Client: My target is a GNAT family acetyltransferase from Actinomycetes: MHIDFVSWDDPEGAALRAGQRAEIAERYGTPDSEPGTPPSASDIAVFALVRAADGTAVACGGLRDLGPDAGGEVKRMYVPPAHRGSGAASLLLAALEDWARGQGWGRLRLETGDRQPDAVRFYRKSGYAPVEPFGAYADSPSSLCLGKDL

The starting nanobody is this: QVQLQESGGGLVQAGGSLRLSCAASGSTSSIFLTGWYRQAPGKEREFVAGILRSGGADYADSVKGRFTISRDNAKNTVYLQMNSLKPEDTAVYYCAVLYLGQRKSISFDAESYDYWGQGTQVTVSS

This is the structural model for those sequences.
Amino acid sequence: MHIDFVSWDDPEGAALRAGQRAEIAERYGTPDSEPGTPPSASDIAVFALVRAADGTAVACGGLRDLGPDAGGEVKRMYVPPAHRGSGAASLLLAALEDWARGQGWGRLRLETGDRQPDAVRFYRKSGYAPVEPFGAYADSPSSLCLGKDL
Amino acid sequence: QVQLQESGGGLVQAGGSLRLSCAASGSTSSIFLTGWYRQAPGKEREFVAGILRSGGADYADSVKGRFTISRDNAKNTVYLQMNSLKPEDTAVYYCAVLYLGQRKSISFDAESYDYWGQGTQVTVSS
Repeated sequence: MHIDFVSWDDPEGAALRAGQRAEIAERYGTPDSEPGTPPSASDIAVFALVRAADGTAVACGGLRDLGPDAGGEVKRMYVPPAHRGSGAASLLLAALEDWARGQGWGRLRLETGDRQPDAVRFYRKSGYAPVEPFGAYADSPSSLCLGKDL
Repeated sequence: QVQLQESGGGLVQAGGSLRLSCAASGSTSSIFLTGWYRQAPGKEREFVAGILRSGGADYADSVKGRFTISRDNAKNTVYLQMNSLKPEDTAVYYCAVLYLGQRKSISFDAESYDYWGQGTQVTVSS
């Protein structure tokens, strides 16, 4: 596998994010319950794909800059069902963490819904632990926030 | 400048084990990827395993399930645990490091790593 750092507007990245939104809508009845401003090209500091040996994009994810001394927020991590269990999500998260470490960021945080146990399990295995709700999530009772010091 | 010092090579019987070490000194905080490569006489150098600073790893198909790459961040050292060794594993093993720099694409099996160690010989007898 290999890692490509791409723009937020990369067509393959956009397709993966559309797939994520469609899967959430199918499984939970609503694709959009995220508090606050959706991520955009203007606030995503880094976006990446993991590619299989044949060049197929099998995972995406990025980091939003949370401002001075606040580190970053993990956004739009997705692996299509056909590629789950390949280690692509773990590799992608590791690459984003190393990118953030290279920028001098001291931590990463994220929000996930309390009805997403697979996501919680994945991040806990990756060294993330519960943290105080942050930003727009502070007013969302269904949000679970996780964080990791870098 | 980073300096790489490999160790742990030697002669071993088929089915045996060795652990290689790659100790890095100098500009180690910016290392993005550390890889192990090997070269047998008359053959091209080939990828064995690679590990990201944060622990994400990938392997050549020929060593999956037998070799494990790991790291000790406190010692700036990357290890290659080689189990179930075969005569075809006989080679000089090289450690290499890659900096992210301006790169937009990083392959674990890239041949253009930035710095290379001197190599350590592994010989597997039958």

How does it sit?

Consultant: Every structure and effect I describe is computed from a model of the interface, not measured. Numbering runs sequentially along each chain.

The binder's CDR3 lies along the target's N-terminal strand. Its K104 and I106 pair backbone to backbone with target F5 and I3, and its S105 hydrogen-bonds to D4. Binder F32, L52, R53, S54 and F108 meet the target helix spanning L91 to R101, while binder D58 reaches target M1. This design is our first template, the best so far against which a mutant is compared.

Client: Does L to F at position 52, with R to L at position 53, make the binder less effective?

Consultant: Yes, far less effective in the prediction, with no reliable pose. Binder L52 rests on target A94 and A95, while R53 lies against R101 and bonds to D98 through its backbone. A ring may crowd the helix, or leucine may poorly replace arginine; the pair doesn't tell us which.

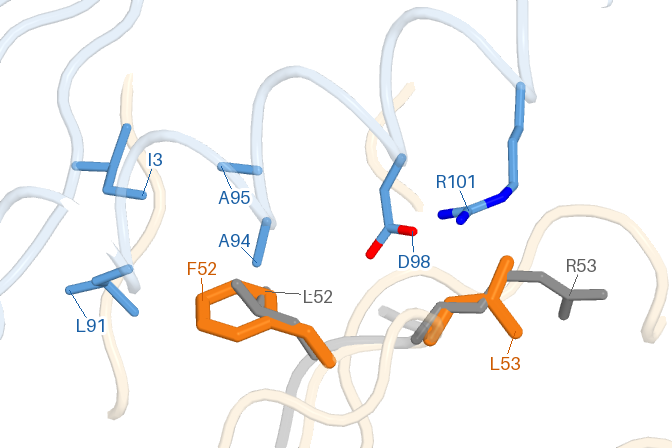
L to F at position 52 and R to L at position 53 near target A94, A95, D98 and R101, with old side chains gray, new ones orange and target residues blue. Only one of the repeated predictions is pictured each time, with dashes for its possible hydrogen bonds; the text counts only contacts that most of the models share.

Client: Say we engineer S to D at position 54. Gain, loss or no real change?

Consultant: A large predicted loss. Binder S54 nestles against target A94 and hydrogen-bonds to its backbone and to D98. Aspartate would put negative charge beside D98, which may be why the mutant finds no dependable placement.

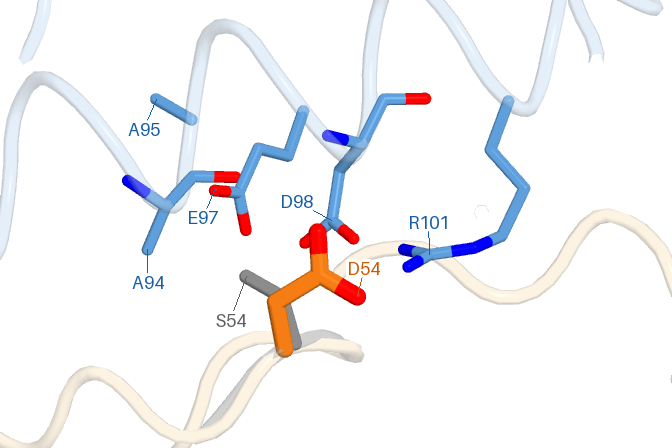
S to D at position 54, with target A94, E97 and D98.

Client: Is the binder improved by R to E at position 53 plus F to M at position 108?

Consultant: It appears not; predicted binding worsens sharply and the pose becomes uncertain. Glutamate might complement target R101, but it also brings an acid near D98. Meanwhile, methionine removes the ring resting on target L91. Either could be responsible.

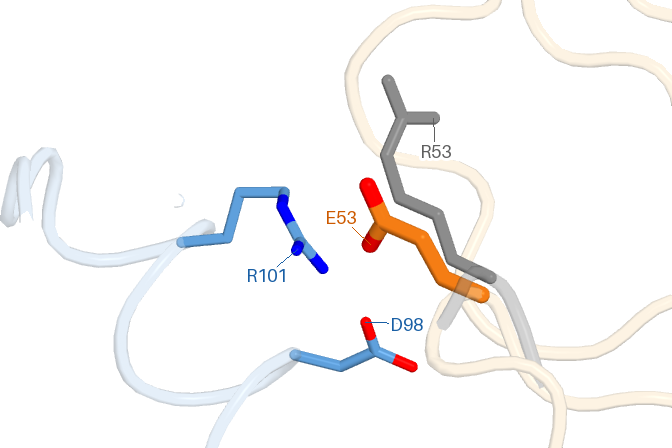
R to E at position 53, with target D98 and R101.

Client: Do D to T at position 58 and I to H at position 106 weaken binding?

Consultant: Yes, greatly, according to the model, which cannot place this mutant with confidence. Binder D58 bonds to the backbone of target M1, and I106 pairs with I3. Threonine may fall short of M1, or histidine may suit the paired strand less than isoleucine does.

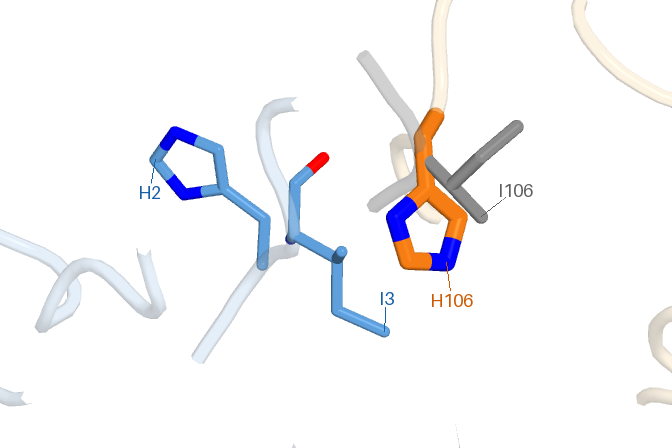
I to H at position 106, with target H2 and I3.

Client: Suppose we make S to R at position 30 and D to W at position 58. Gain or loss?

Consultant: A predicted gain. Binder S30 has no consistent contact, whereas R30 forms a salt bridge with target D98 and bonds to its backbone. W58 trades the hydrogen bond to M1 for one to the backbone of target S86, and spreads its ring over M1, G87 and L91. Both look useful, though this mutant cannot divide the credit.

The pose also shifts. Binder F32 gains target I3, L91 and A94, while L52 leaves A95, R53 loses its bond to D98, and S54 its bond to A94. Both substitutions carry forward in the new template.

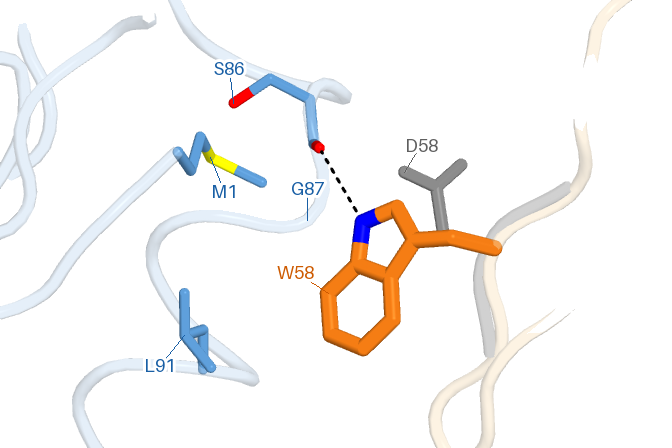
D to W at position 58, with target M1, S86, G87 and L91.

Client: Is that template improved by L to F at position 52 with L to P at position 100?

Consultant: It appears not; computed binding is much worse, with no clear pose. Binder L52 now fits against target S90, L91 and A94, and L100 covers A95 and D98. The ring may be too bulky, but proline could also distort CDR3, so I can't blame phenylalanine alone.

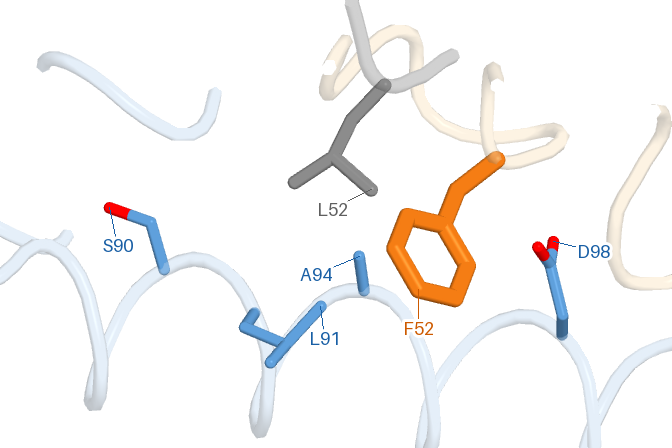
L to F at position 52, with target S90, L91 and A94.

Client: Does R to E at position 30, with R to K at position 53, make it less effective?

Consultant: Yes, far less, and the predicted pose is unreliable. Glutamate turns the attraction between binder R30 and target D98 into likely repulsion. That is my main suspect, though lysine keeps only the charge of binder R53 and may fit differently against target R101.

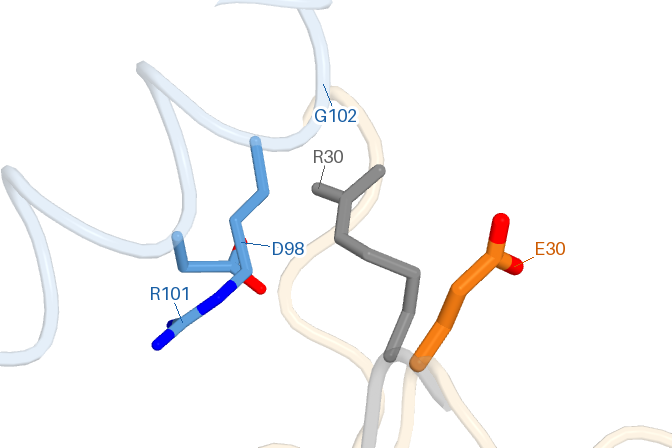
R to E at position 30, with target D98 and R101.

Client: What about F to R at position 32: gain, loss or no real change?

Consultant: A heavy predicted loss, with no settled pose. Binder F32 sits amid target I3, L91, A94, A95 and D98, between strand and helix. Burying a charge in that mostly nonpolar patch is probably costly, even with D98 nearby.

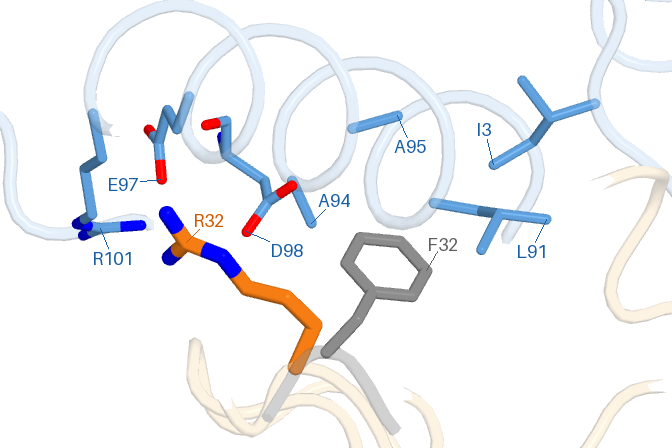
F to R at position 32, with target I3, L91, A94, A95 and D98.

Client: Does F to T at position 108 improve things?

Consultant: It appears not; modelled binding falls steeply, and the placement is doubtful. Binder F108 covers target M1, H2, I3 and L91. Small, polar threonine presumably leaves much of that surface bare.

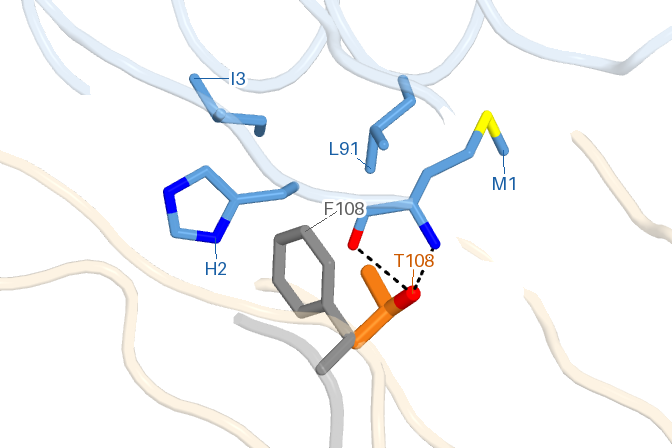
F to T at position 108, with target M1, H2, I3 and L91.

Client: Does F to W at position 108 make the binder less effective?

Consultant: Yes, far less in the model, again without a trustworthy pose. Tryptophan stays aromatic but may not fit between the target's N-terminus and L91. With both smaller and larger side chains faring badly, I infer that shape matters here.

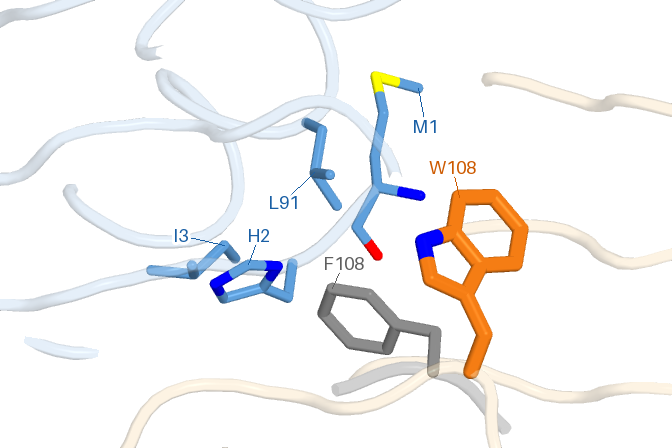
F to W at position 108, with target M1, H2, I3 and L91.

Client: Say we combine F to M at position 32 with I to P at position 106. Gain or loss?

Consultant: A large computed loss, and no convincing pose. Methionine gives up the flat ring of binder F32. Binder I106 touches target F5 and pairs with I3, and proline lacks the backbone NH that strand pairing uses. Either could undo the fit.

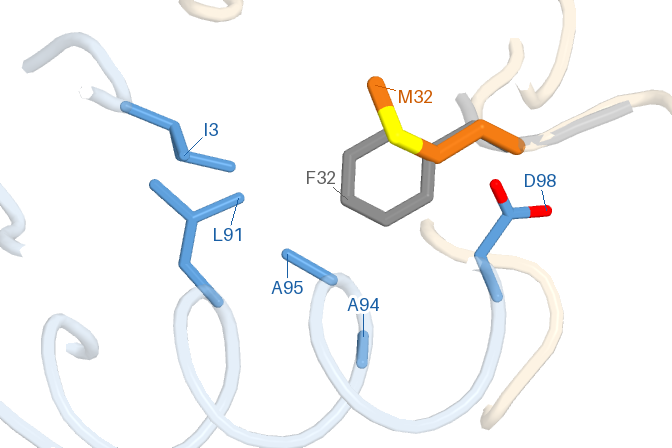
F to M at position 32, with target I3, L91, A94 and A95.

Client: Is the binder improved by S to W at position 54?

Consultant: It appears not; the prediction is much worse and the pose uncertain. In this template, binder S54 only grazes target A94, so there is little contact to lose. Perhaps the large ring cannot be accommodated beside the helix.

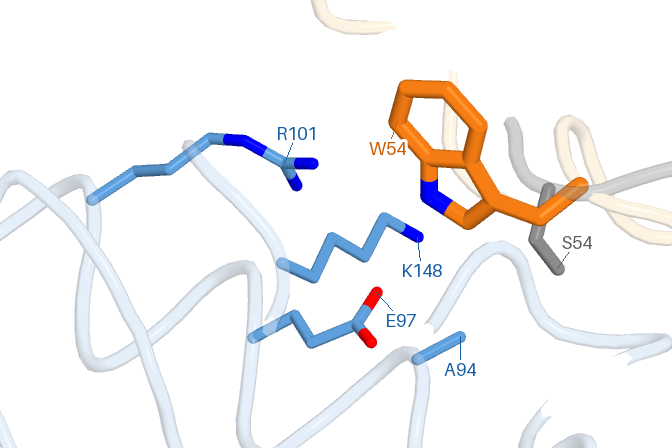
S to W at position 54, with target A94, E97 and R101.

Client: Does S to D at position 54 make the current template less effective?

Consultant: No, more effective in the prediction, and D54 joins the template. The contacts don't explain the gain: the aspartate sits near target E97, a like charge. They do suggest why it is now tolerated. In the starting pose, binder S54 hydrogen-bonds to target A94 and D98; after the shift, those bonds are no longer there to lose.

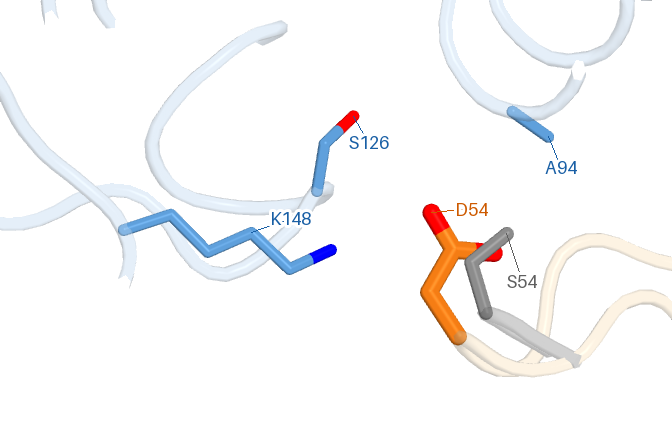
S to D at position 54, with target A94, S126 and K148.

Client: Suppose we make S to W at position 105. Gain, loss or no real change?

Consultant: A large predicted loss, leaving no credible pose. The hydroxyl of binder S105 hydrogen-bonds to target D4. Tryptophan removes it and adds bulk that may disturb the backbone pairing on either side.

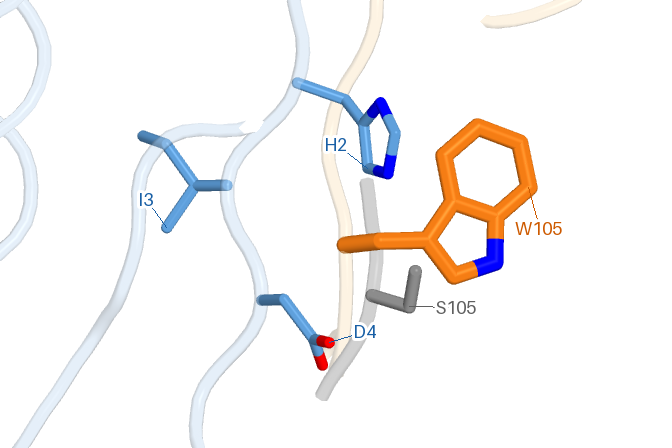
S to W at position 105, with target H2, I3 and D4.

Client: Is the binder improved by W to D at position 58?

Consultant: It appears not; predicted binding drops sharply and the pose loses definition. Restoring aspartate removes the ring covering target M1, G87 and L91, along with its bond to S86. This isolates W58 as important to the present template: R30 and D54 don't compensate for its absence.

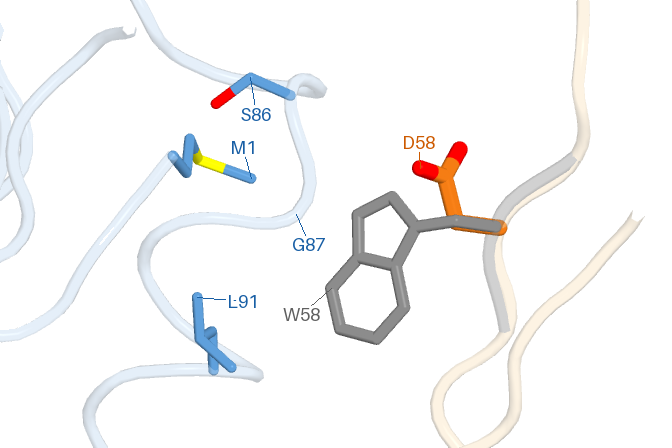
W to D at position 58, with target M1, S86, G87 and L91.

Client: Does F to D at position 32 weaken binding?

Consultant: Yes, severely in the model, with no firm placement. Aspartate offers little to target I3, L91, A94 and A95, which binder F32 covers. Since both charges fare badly here, the patch seems to need a hydrophobic partner.

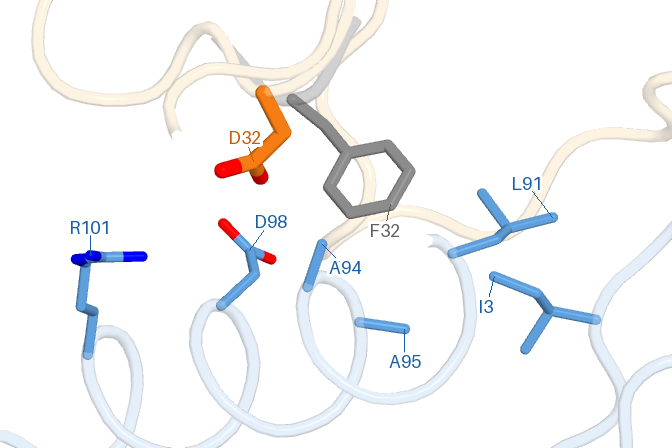
F to D at position 32, with target I3, L91, A94 and A95.

Client: And R to Q at position 53: gain or loss?

Consultant: A large predicted loss, without a dependable pose. Binder R53 lies against target R101, so removing its charge might seem helpful. Arginines can stack despite their like charges, however, and that fit may be what glutamine lacks. This is consistent with the leucine, glutamate and lysine mutants, though each carries a second substitution.

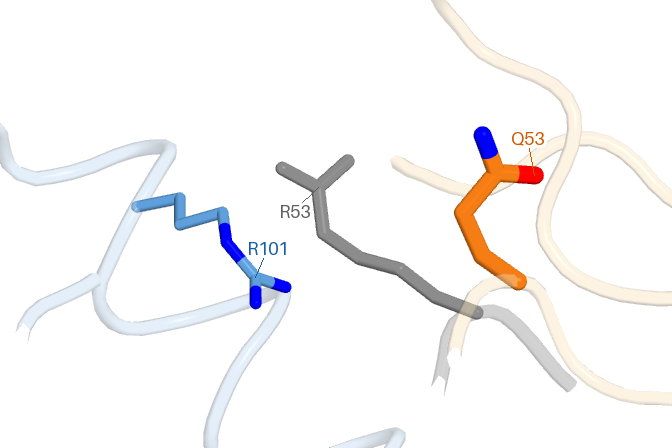
R to Q at position 53, with target R101.

Client: Is the binder improved by I to L at position 106?

Consultant: It appears not; predicted binding worsens, though less drastically. Leucine keeps the backbone pairing with target I3 but loses the contact with F5, and binder F32 comes away from I3. Isoleucine's branching close to the backbone probably suits this strand better.

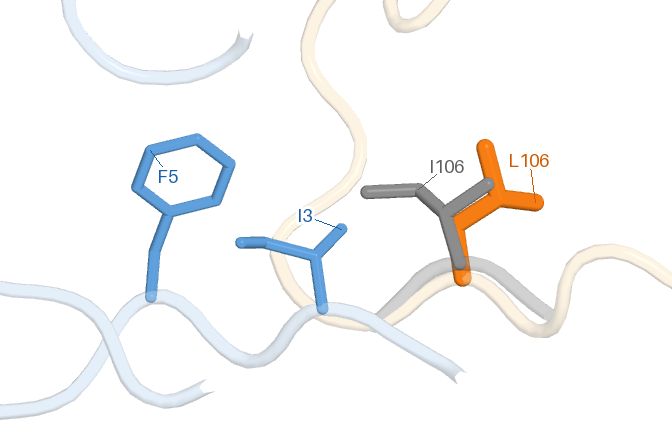
I to L at position 106, with target I3 and F5.

Client: Which design comes out best overall?

Consultant: The template with S to R at position 30, S to D at position 54 and D to W at position 58. Its predicted binding is far better than the starting design's, though confidence in the interface is only moderate.

Its sequence is: QVQLQESGGGLVQAGGSLRLSCAASGSTSRIFLTGWYRQAPGKEREFVAGILRDGGAWYADSVKGRFTISRDNAKNTVYLQMNSLKPEDTAVYYCAVLYLGQRKSISFDAESYDYWGQGTQVTVSS

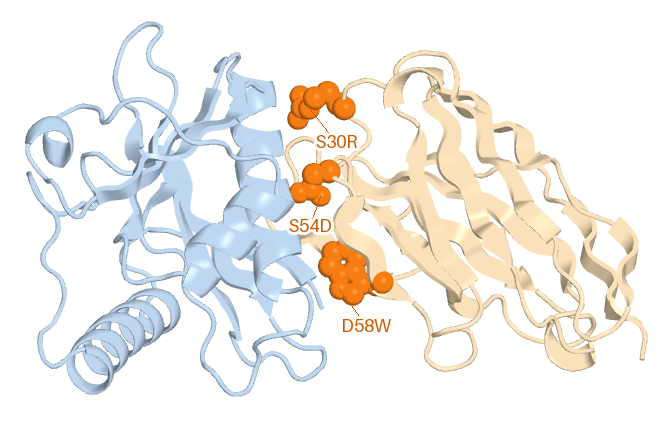
The whole final complex, with the target pale blue, the binder pale orange and side chains that differ from the start as orange spheres.

Client: So what does this target want from a binder?

Consultant: The predictions favor backbone pairing with its N-terminal strand through binder positions 104 and 106, with a small hydrogen-bonding serine at 105 for target D4 and isoleucine at 106 against F5. They favor aromatic cover around target L91 and its neighbours: phenylalanine at binder positions 32 and 108, and tryptophan at 58. Binder L52 and L100 add nonpolar contact along the helix, though neither is tested alone.

Further along that helix, they favor arginine at binder position 30 for target D98 and arginine at 53 against R101. Aspartate at 54 is favored only in the shifted pose that comes with R30 and W58.

They disfavor charge at binder position 32, tryptophan at 54 or 105, a much smaller or larger side chain at 108, and giving up W58 or R53. Even leucine for isoleucine at 106 carries a predicted cost.